Minibinder mutations against GrpE from Litorivicinus lipolyticus

Target protein GrpE: MSDEHAPEPNDIDQNAEQAGEPPENADDAGDTGDTQALLEQIQQLKDTQLRLAAESQNVRRRAEADVEKARKFGAEKLVREMLPVADSFERALEAARVMEGFDSAMLEGIEATFELYTQALAKNGLTPINPVDELFDPARHQAISMVPAPVPANTVVDVVQTGYALNDRVLRAAMVVVSQGAPSVDDSV

Starting minibinder: SRRRSEREVRREILEEFLKIIEKFRELIKDILENLPDDNPASRRKLEELLEEIEEQKEEIAEAAKS

Structure prediction before any mutation:
């Protein structure tokens, strides 16, 4: 069952292992425990190395895509000028939803036009960060207040201003309200 | 690199946005023309939005000329 010839490094010195020999250093439980701890540390370092390598590849791939899109669409500054218009769409929708007597066809017209705008943003690598009901993420969200709410603590309960990412790089964090958790008789934490 | 071709693509993209923004402006104007006068706070918000949209459209049109 055990793999007694397993990964022989060319270095016999490591004695991978102890499979057929009496463990001369086994009297020292510290040595056996130290070997087990070192093997666990090696595994953790390998896992970390794999995660870092994967993240490095993702960062490089995203950087290459960002450079290509910037060359195709101009400077990031120009793309940022599209965000205030998206904010104006959202303000119009909010106002229309609370108006009495507002025709549903008018709301649908604004919604359809905003969908066209959102599709144009996406064709240019801009995607919204609108994390309602998601966990707060400080890399992508900025909390402007925290309130008691009937959802778990650190859940985003409202998005006051939609954020935007250019290909996964955050251009503008979402401005959010975050739950403190349900109110209780001792909600002093 | 051929920045001229990138400028042409950028101009076409900006013009697509300008068309959508103009459609948005027309929708807001139509809503204001048909809105009853019984919600002056919402009417004022829409009027402010219309002014902002017109400024945003001018800024984008100016950028598209360069």
């Amino acid at each position: 069952m055990s793999d007694e010839h397993a990964p022989e490094p060319n270095d016999i010195d490591q004695n991978a292992e102890q499979a057929g020999e009496p463990p001369e250093n086994a009297d020292d439980a510290g040595d056996t425990g130290d070997t087990q701890a070192l093997l666990e540390q090696i595994q953790q370092l390998k896992d970390t190395q794999l995660r870092l390598a994967a993240e490095s590849q993702n960062v490089r791939r995203r950087a290459e895509a960002d450079v290509e899109k910037a060359r195709k669409f101009g400077a990031e500054k120009l793309v940022r000028e599209m965000l205030p218009v998206a904010d104006s769409f959202e303000r119009a929708l909010e106002a229309a939803r609370v108006m009495e007597g507002f025709d549903s066809a008018m709301l649908e017209g604004i919604e359809a036009t905003f969908e066209l705008y959102t599709q144009a943003l996406a064709k240019n690598g801009l995607t919204p960060i609108n994390p309602v009901d998601e966990l707060f993420d400080p890399a992508r969200h900025q909390a402007i207040s925290m309130v008691p709410a009937p959802v778990p603590a650190n859940t985003v309960v409202d998005v006051v201003q939609t954020g935007y990412a250019l290909n996964d790089r955050v251009l503008r964090a979402a401005m959010v309200v975050v739950s403190q958790g349900a109110p209780s008789v001792d909600d002093s934490v | 690199s051929r920045r001229r071709s990138e400028r042409e693509v950028r101009r076409e993209i900006l013009e697509e946005f300008l068309k959508i923004i103009e459609k948005f402006r027309e929708l807001i104007k139509d809503i204001l023309e048909n809105l009853p006068d019984d919600n002056p706070a919402s009417r004022r918000k829409l009027e402010e939005l219309l002014e902002e949209i017109e400024e945003q459209k001018e800024e984008i049109a100016e950028a598209a000329k360069s």

All structures and effects on binding here are computed predictions, with no experimental measurements behind them.

1. The binder mutations I31→T/N39→K/E51→S are expected to enhance affinity. In the binder's loop, N39 only grazes the target, while the longer, positive K39 forms a salt bridge with target E100, a plausible source of the gain. T31 keeps target F102 but loses M106 and I110, and binder L27 gains contact with target M106 and G109. Position 51 stays off the interface. This mutant becomes the current lead.

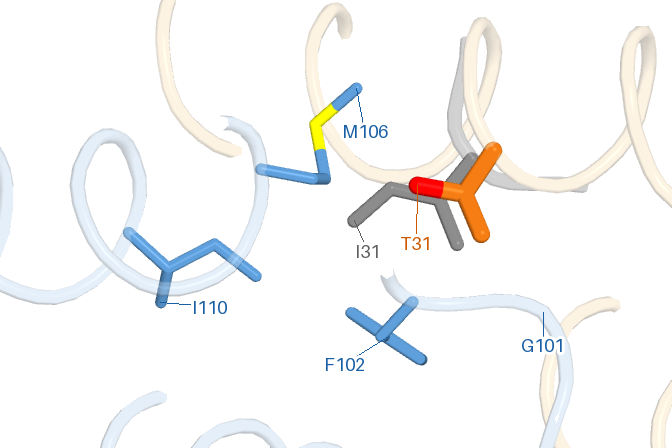
I31→T near target F102, M106 and I110, with the old side chain gray, the new one orange and target residues blue. Only one of the repeated predictions is pictured each time, with dashes for its possible hydrogen bonds; a bond that most other predictions lack is treated as absent in the text.

2. With L27→F/Q56→N, predicted binding is much weaker, and no reliable complex emerges. In the current lead, L27 rests against target M106, G109 and I110, while Q56 hydrogen-bonds to target S88 and the backbone of P84. Phenylalanine may crowd the first site, or the shorter asparagine may fall short at the second.

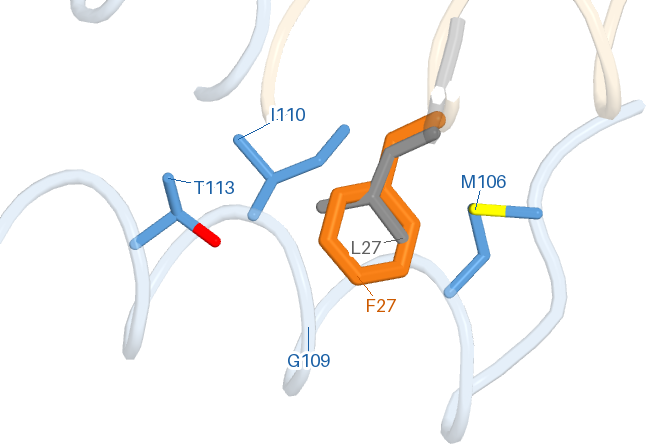
L27→F beside target M106, G109 and I110.

3. E59→R/A63→V is predicted to boost binding. Both mutations lie on the binder's second helix. E59 sits near the like charge of target E81, and arginine replaces that repulsion with a salt bridge. A63 has no lasting contact, whereas the larger valine reaches target K77, L78 and E81. Binder K39 also gains a hydrogen bond to the backbone of target E100. Either mutation could contribute, and both join the current lead.

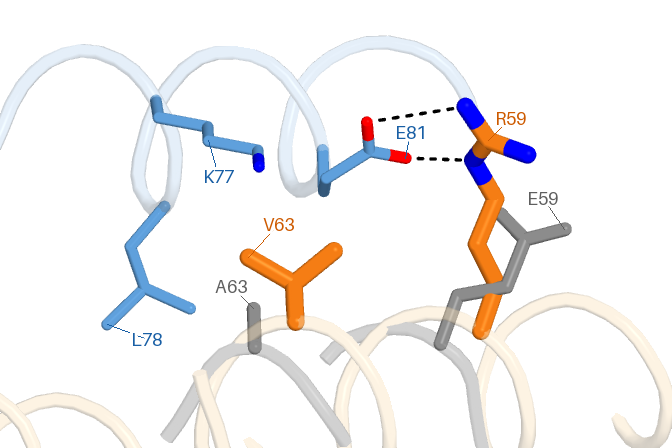
A63→V and E59→R with target K77, L78 and E81.

4. R10→T/K45→L is predicted to be very damaging. Position 10 makes only marginal contact before and after, and L45 gains hydrophobic packing on target A95, A96, M99 and F102. However, binder F24 trades target S88 and A92 for I110 and T113, and binder I20 loses target L116. The new patch may come at the cost of the first helix's fit.

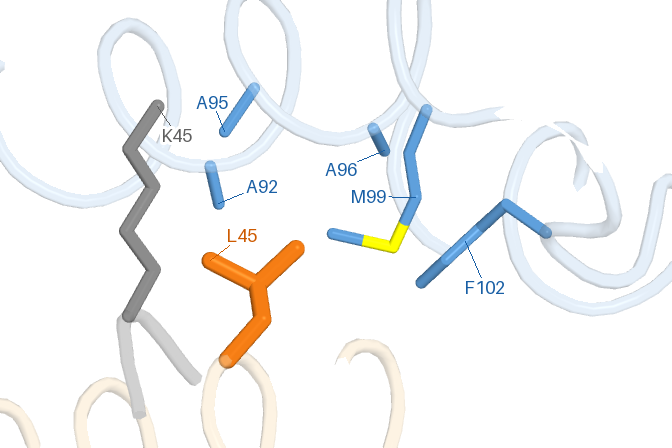
K45→L near target A95, A96, M99 and F102.

5. E52→Q/A64→F is predicted to be tolerated, with about the same binding. E52 forms a salt bridge with target R91 and a hydrogen bond with S88, while neutral Q52 has only a hydrogen bond to R91. F64 adds contact with target L78. The effects may cancel, or both may be small. The current lead stays.

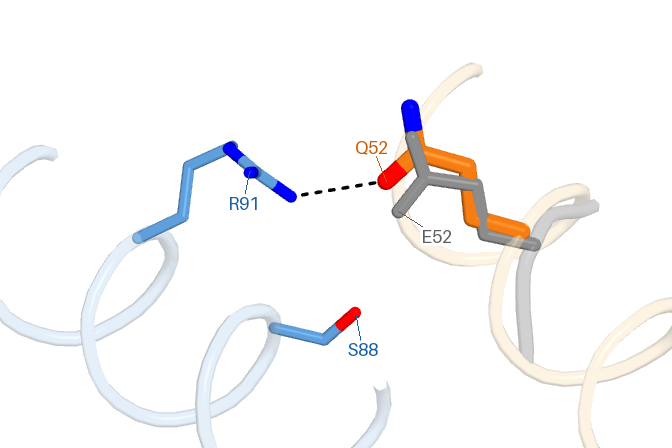
E52→Q beside target S88 and R91.

6. E16→A/I60→T is expected to reduce affinity sharply, and the model cannot place the binder with confidence. Alanine cannot preserve E16's salt bridge to target K123. Threonine puts a smaller, polar group where I60 lies against target E81 and M82. Either loss could be responsible.

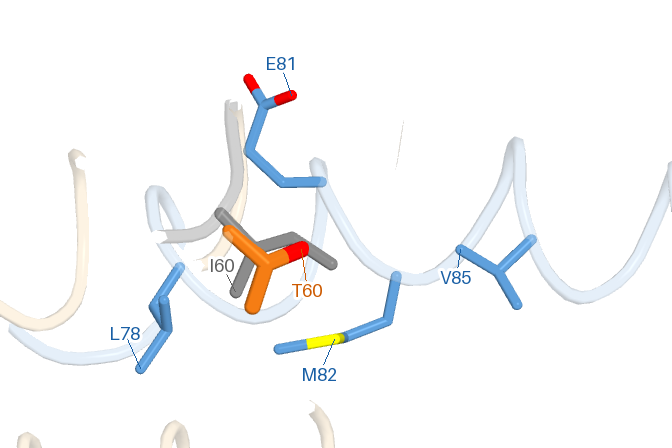
I60→T near target E81 and M82, overlaid on the current lead's pose.

7. Predicted binding is far weaker for F17→E/K39→Y/R59→K, which yields no dependable pose. F17 sits among target M82, Y117, A120 and L121, a hydrophobic site likely to resist a charge. Tyrosine also removes the positive charge near target E100, though K59 retains one for E81.

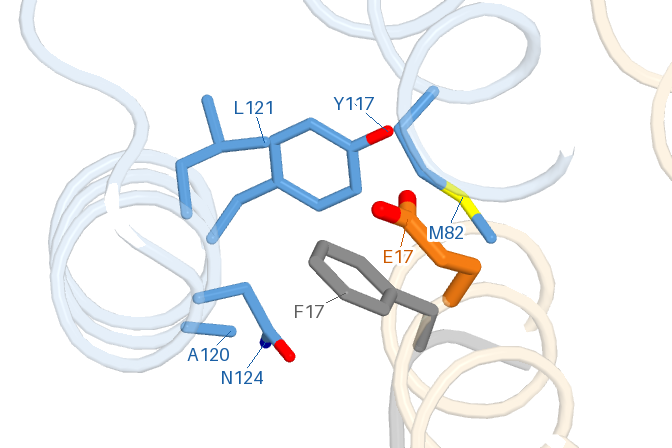
F17→E among target M82, Y117, A120 and L121, overlaid on the current lead's pose.

8. R10→L/I21→V/S42→F is predicted to diminish binding greatly, leaving the binder's placement uncertain. R10 has little contact to lose. Valine shortens the side chain that meets target V85 and Y117, and phenylalanine adds a large ring where little S42 touches target M99. A cavity or crowding could be the cause.

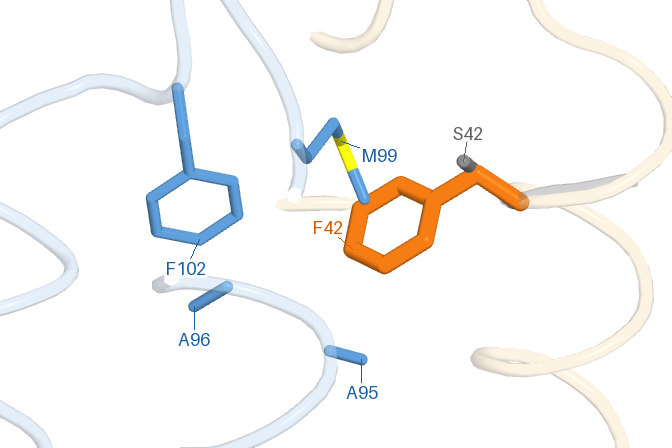
S42→F near target M99 and F102, overlaid on the current lead's pose.

9. For R10→Y/V63→N, predicted binding drops steeply. Y10 reaches target A75, and polar N63 hydrogen-bonds to target E81 but gives up valine's packing on K77, L78 and E81. The binder shifts, losing both the R59 salt bridge and the K39 backbone hydrogen bond. The new contacts seem to be poor compensation.

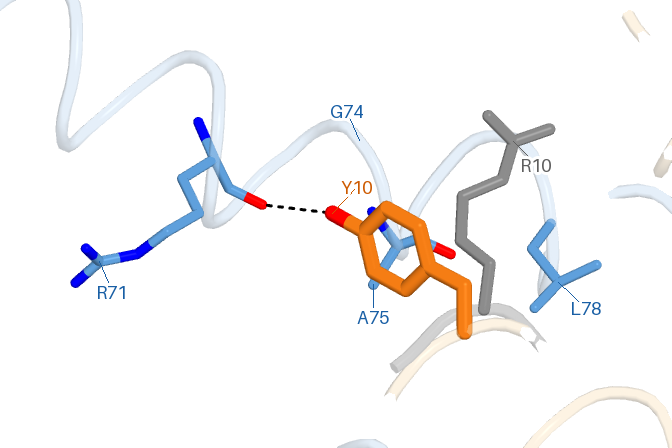
R10→Y near target G74, A75 and L78.

10. F24→R/S42→I is predicted to be severely damaging, with no convincing bound arrangement. F24, on the first helix, lies against target S88, F89 and A92, largely nonpolar surroundings that probably suit arginine poorly. Isoleucine also adds bulk next to target M99.

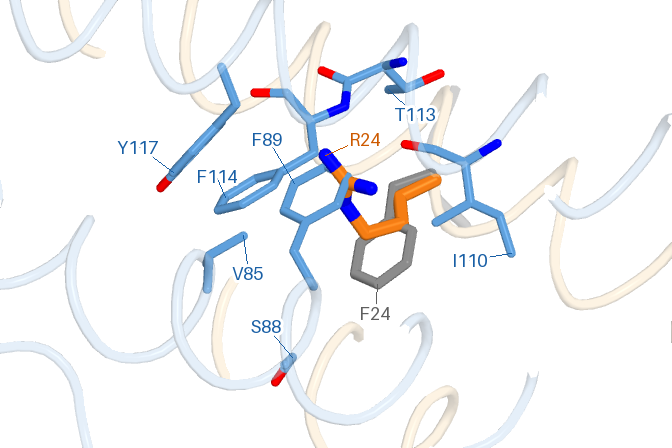
F24→R near target S88, F89 and I110, overlaid on the current lead's pose.

11. F24→M/L49→W is expected to lower affinity substantially. M24 keeps target F89 but exchanges S88 and A92 for I110 and T113. Bulky W49 keeps target A92 and reaches I110, but leaves S88. Binder Q56 also loses its hydrogen bond to S88 and its packing on P84. Both new residues are hydrophobic, which suggests that shape matters here too.

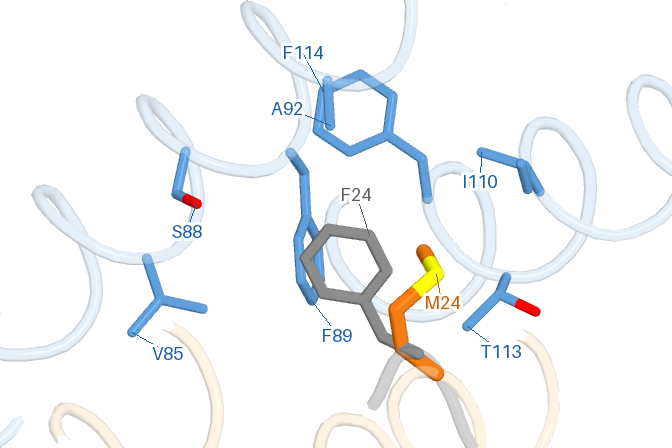
F24→M with target F89, I110 and T113.

12. With I13→Y/I20→L, predicted binding is weaker. Y13 still meets target L78 and N124, and L20 still meets L116 and Y117, so these contacts do not explain the decline. Elsewhere, binder K39 loses its backbone hydrogen bond and binder I60 loses contact with target E81.

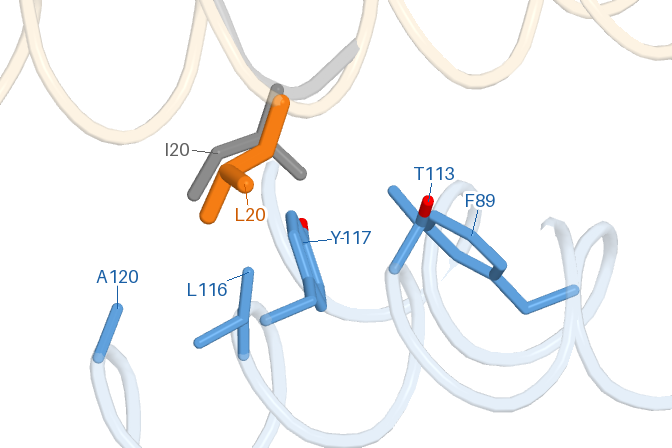
I20→L beside target L116 and Y117.

13. Q56→I/V63→L is predicted to diminish binding heavily, and no trustworthy complex is found. Isoleucine's side chain cannot make glutamine's hydrogen bonds to target P84 and S88. Leucine may also fit less well than compact valine against target K77, L78 and E81.

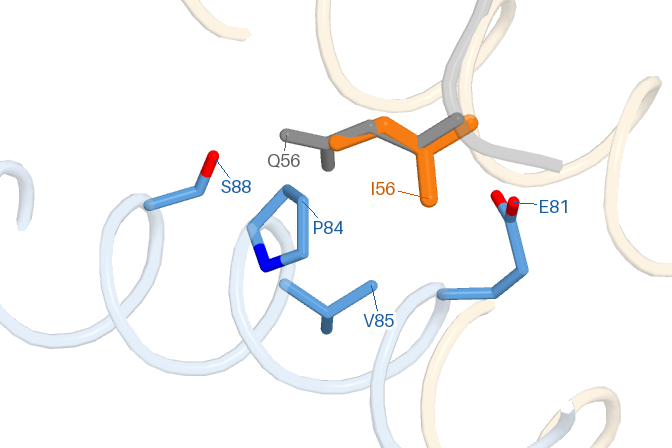
Q56→I near target P84, V85 and S88.

14. F17→K/T31→M/L49→M is expected to reduce affinity greatly, with the binding mode unresolved. As in mutant 7, a charge replaces F17 in the hydrophobic site by target M82 and Y117, suggesting that neither sign suits it. The methionines may also disturb T31's contact with target F102 and L49's with S88 and A92.

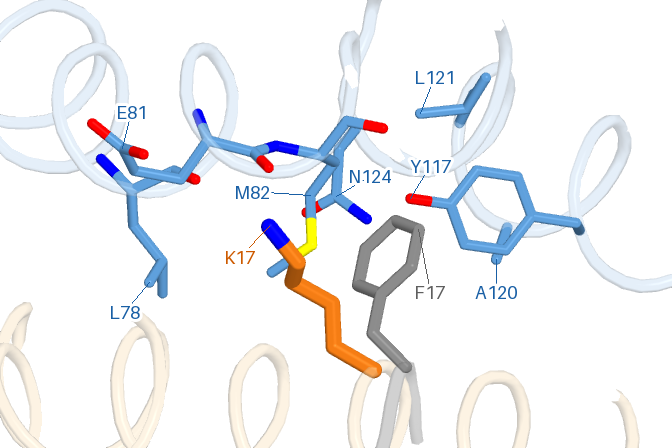
F17→K among target M82, Y117, A120 and L121, overlaid on the current lead's pose.

15. Predicted binding is much weaker with R2→K/F24→L/S42→Y. K2 loses arginine's contact with target V67. L24 touches target F89 and I110 but, like methionine, misses S88 and A92. Y42 finds room against target V98 and M99 and hydrogen-bonds to the V98 backbone, so the lost ring at 24 is a likelier cause than bulk at 42.

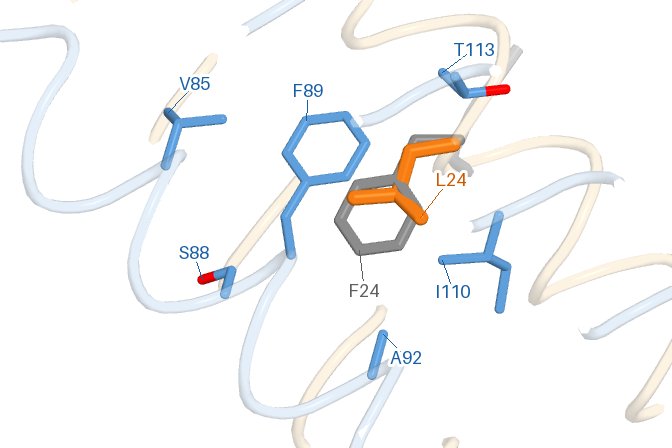
F24→L near target S88, F89, A92 and I110.

16. V9→I/I20→P is predicted to be advantageous. Position 9 has no stable target contact either way, and P20 keeps target Y117 but loses L116. Binder F17 gains target N124 as binder I13 releases it, and binder F24 adds target I110 to its existing partners. Proline usually disrupts helices, but here it may adjust the first helix so that both rings sit better, though the contacts cannot establish this. Both mutations pass into the current lead.

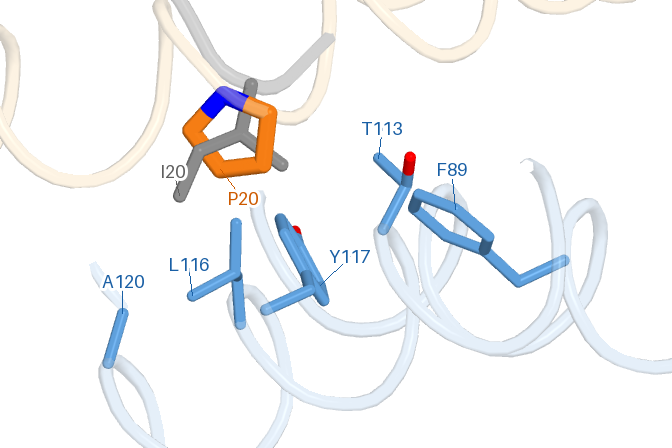
I20→P beside target L116 and Y117.

17. R10→K/F24→I is predicted to diminish binding. K10 preserves arginine's charge and its contact with target L78. I24 retains target F89 and I110 but loses S88 and A92, and binder L49 also comes away from S88. Again, an aliphatic side chain appears unable to span the ring's site.

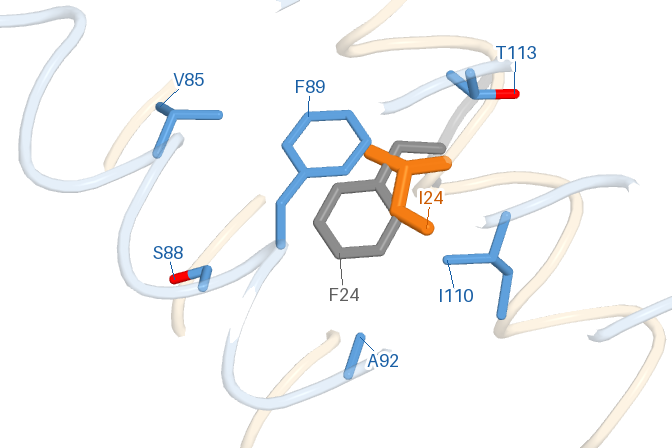
F24→I near target S88, F89, A92 and I110.

18. K23→D/L27→I/E52→I is expected to cause a large loss of affinity. Short D23 hardly reaches target T113, against which lysine packs, while I27 keeps target G109 and I110. I52 gives up both the salt bridge to target R91 and the hydrogen bond to S88. Unlike glutamine in mutant 5, it offers no polar substitute, which may explain part of the loss.

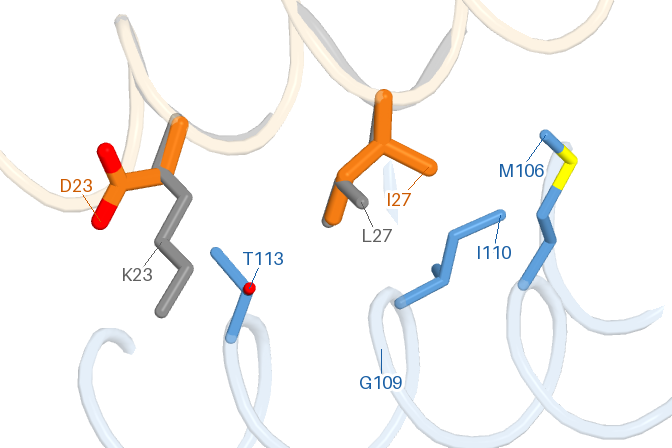
L27→I and K23→D with target G109, I110 and T113.

The best design is mutant 16, carrying V9→I/I20→P/I31→T/N39→K/E51→S/E59→R/A63→V. Its interface is modelled with confidence, and its predicted binding is far stronger than the starting design's.

Final minibinder: SRRRSEREIRREILEEFLKPIEKFRELIKDTLENLPDDKPASRRKLEELLSEIEEQKERIAEVAKS

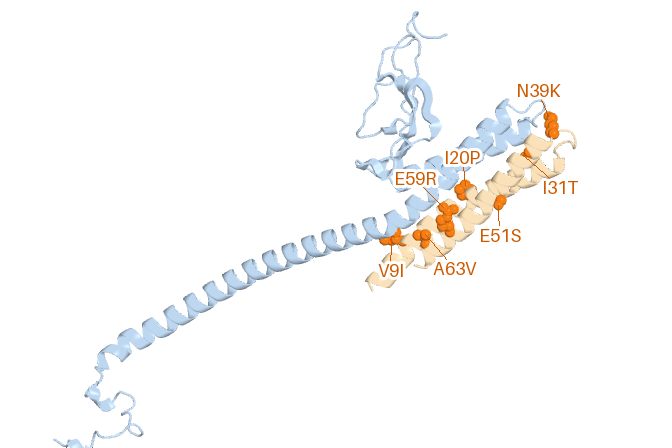
The whole final complex, with the target pale blue, the binder pale orange and side chains that differ from the start as orange spheres.

Since every mutant combines mutations, preferences at single positions are inferences. The predictions favor a hydrophobic core built on two binder phenylalanines: F17 against target M82, Y117, A120 and L121, and F24 against target S88, F89, A92 and I110. Medium-sized aliphatic residues at binder positions 21, 27, 49 and 60 support them, with valine at 63 beside target L78. Proline is accommodated at 20.

Around this core, the predictions favor matched polar groups: binder E16 for target K123, K39 for E100, R59 for E81, glutamate or possibly glutamine at 52 for R91, and Q56 for S88 and the P84 backbone. They argue against charges at 17 or 24, aliphatic replacements for F24, nonpolar residues at 52 or 56, and added hydrophobic contacts that displace existing ones.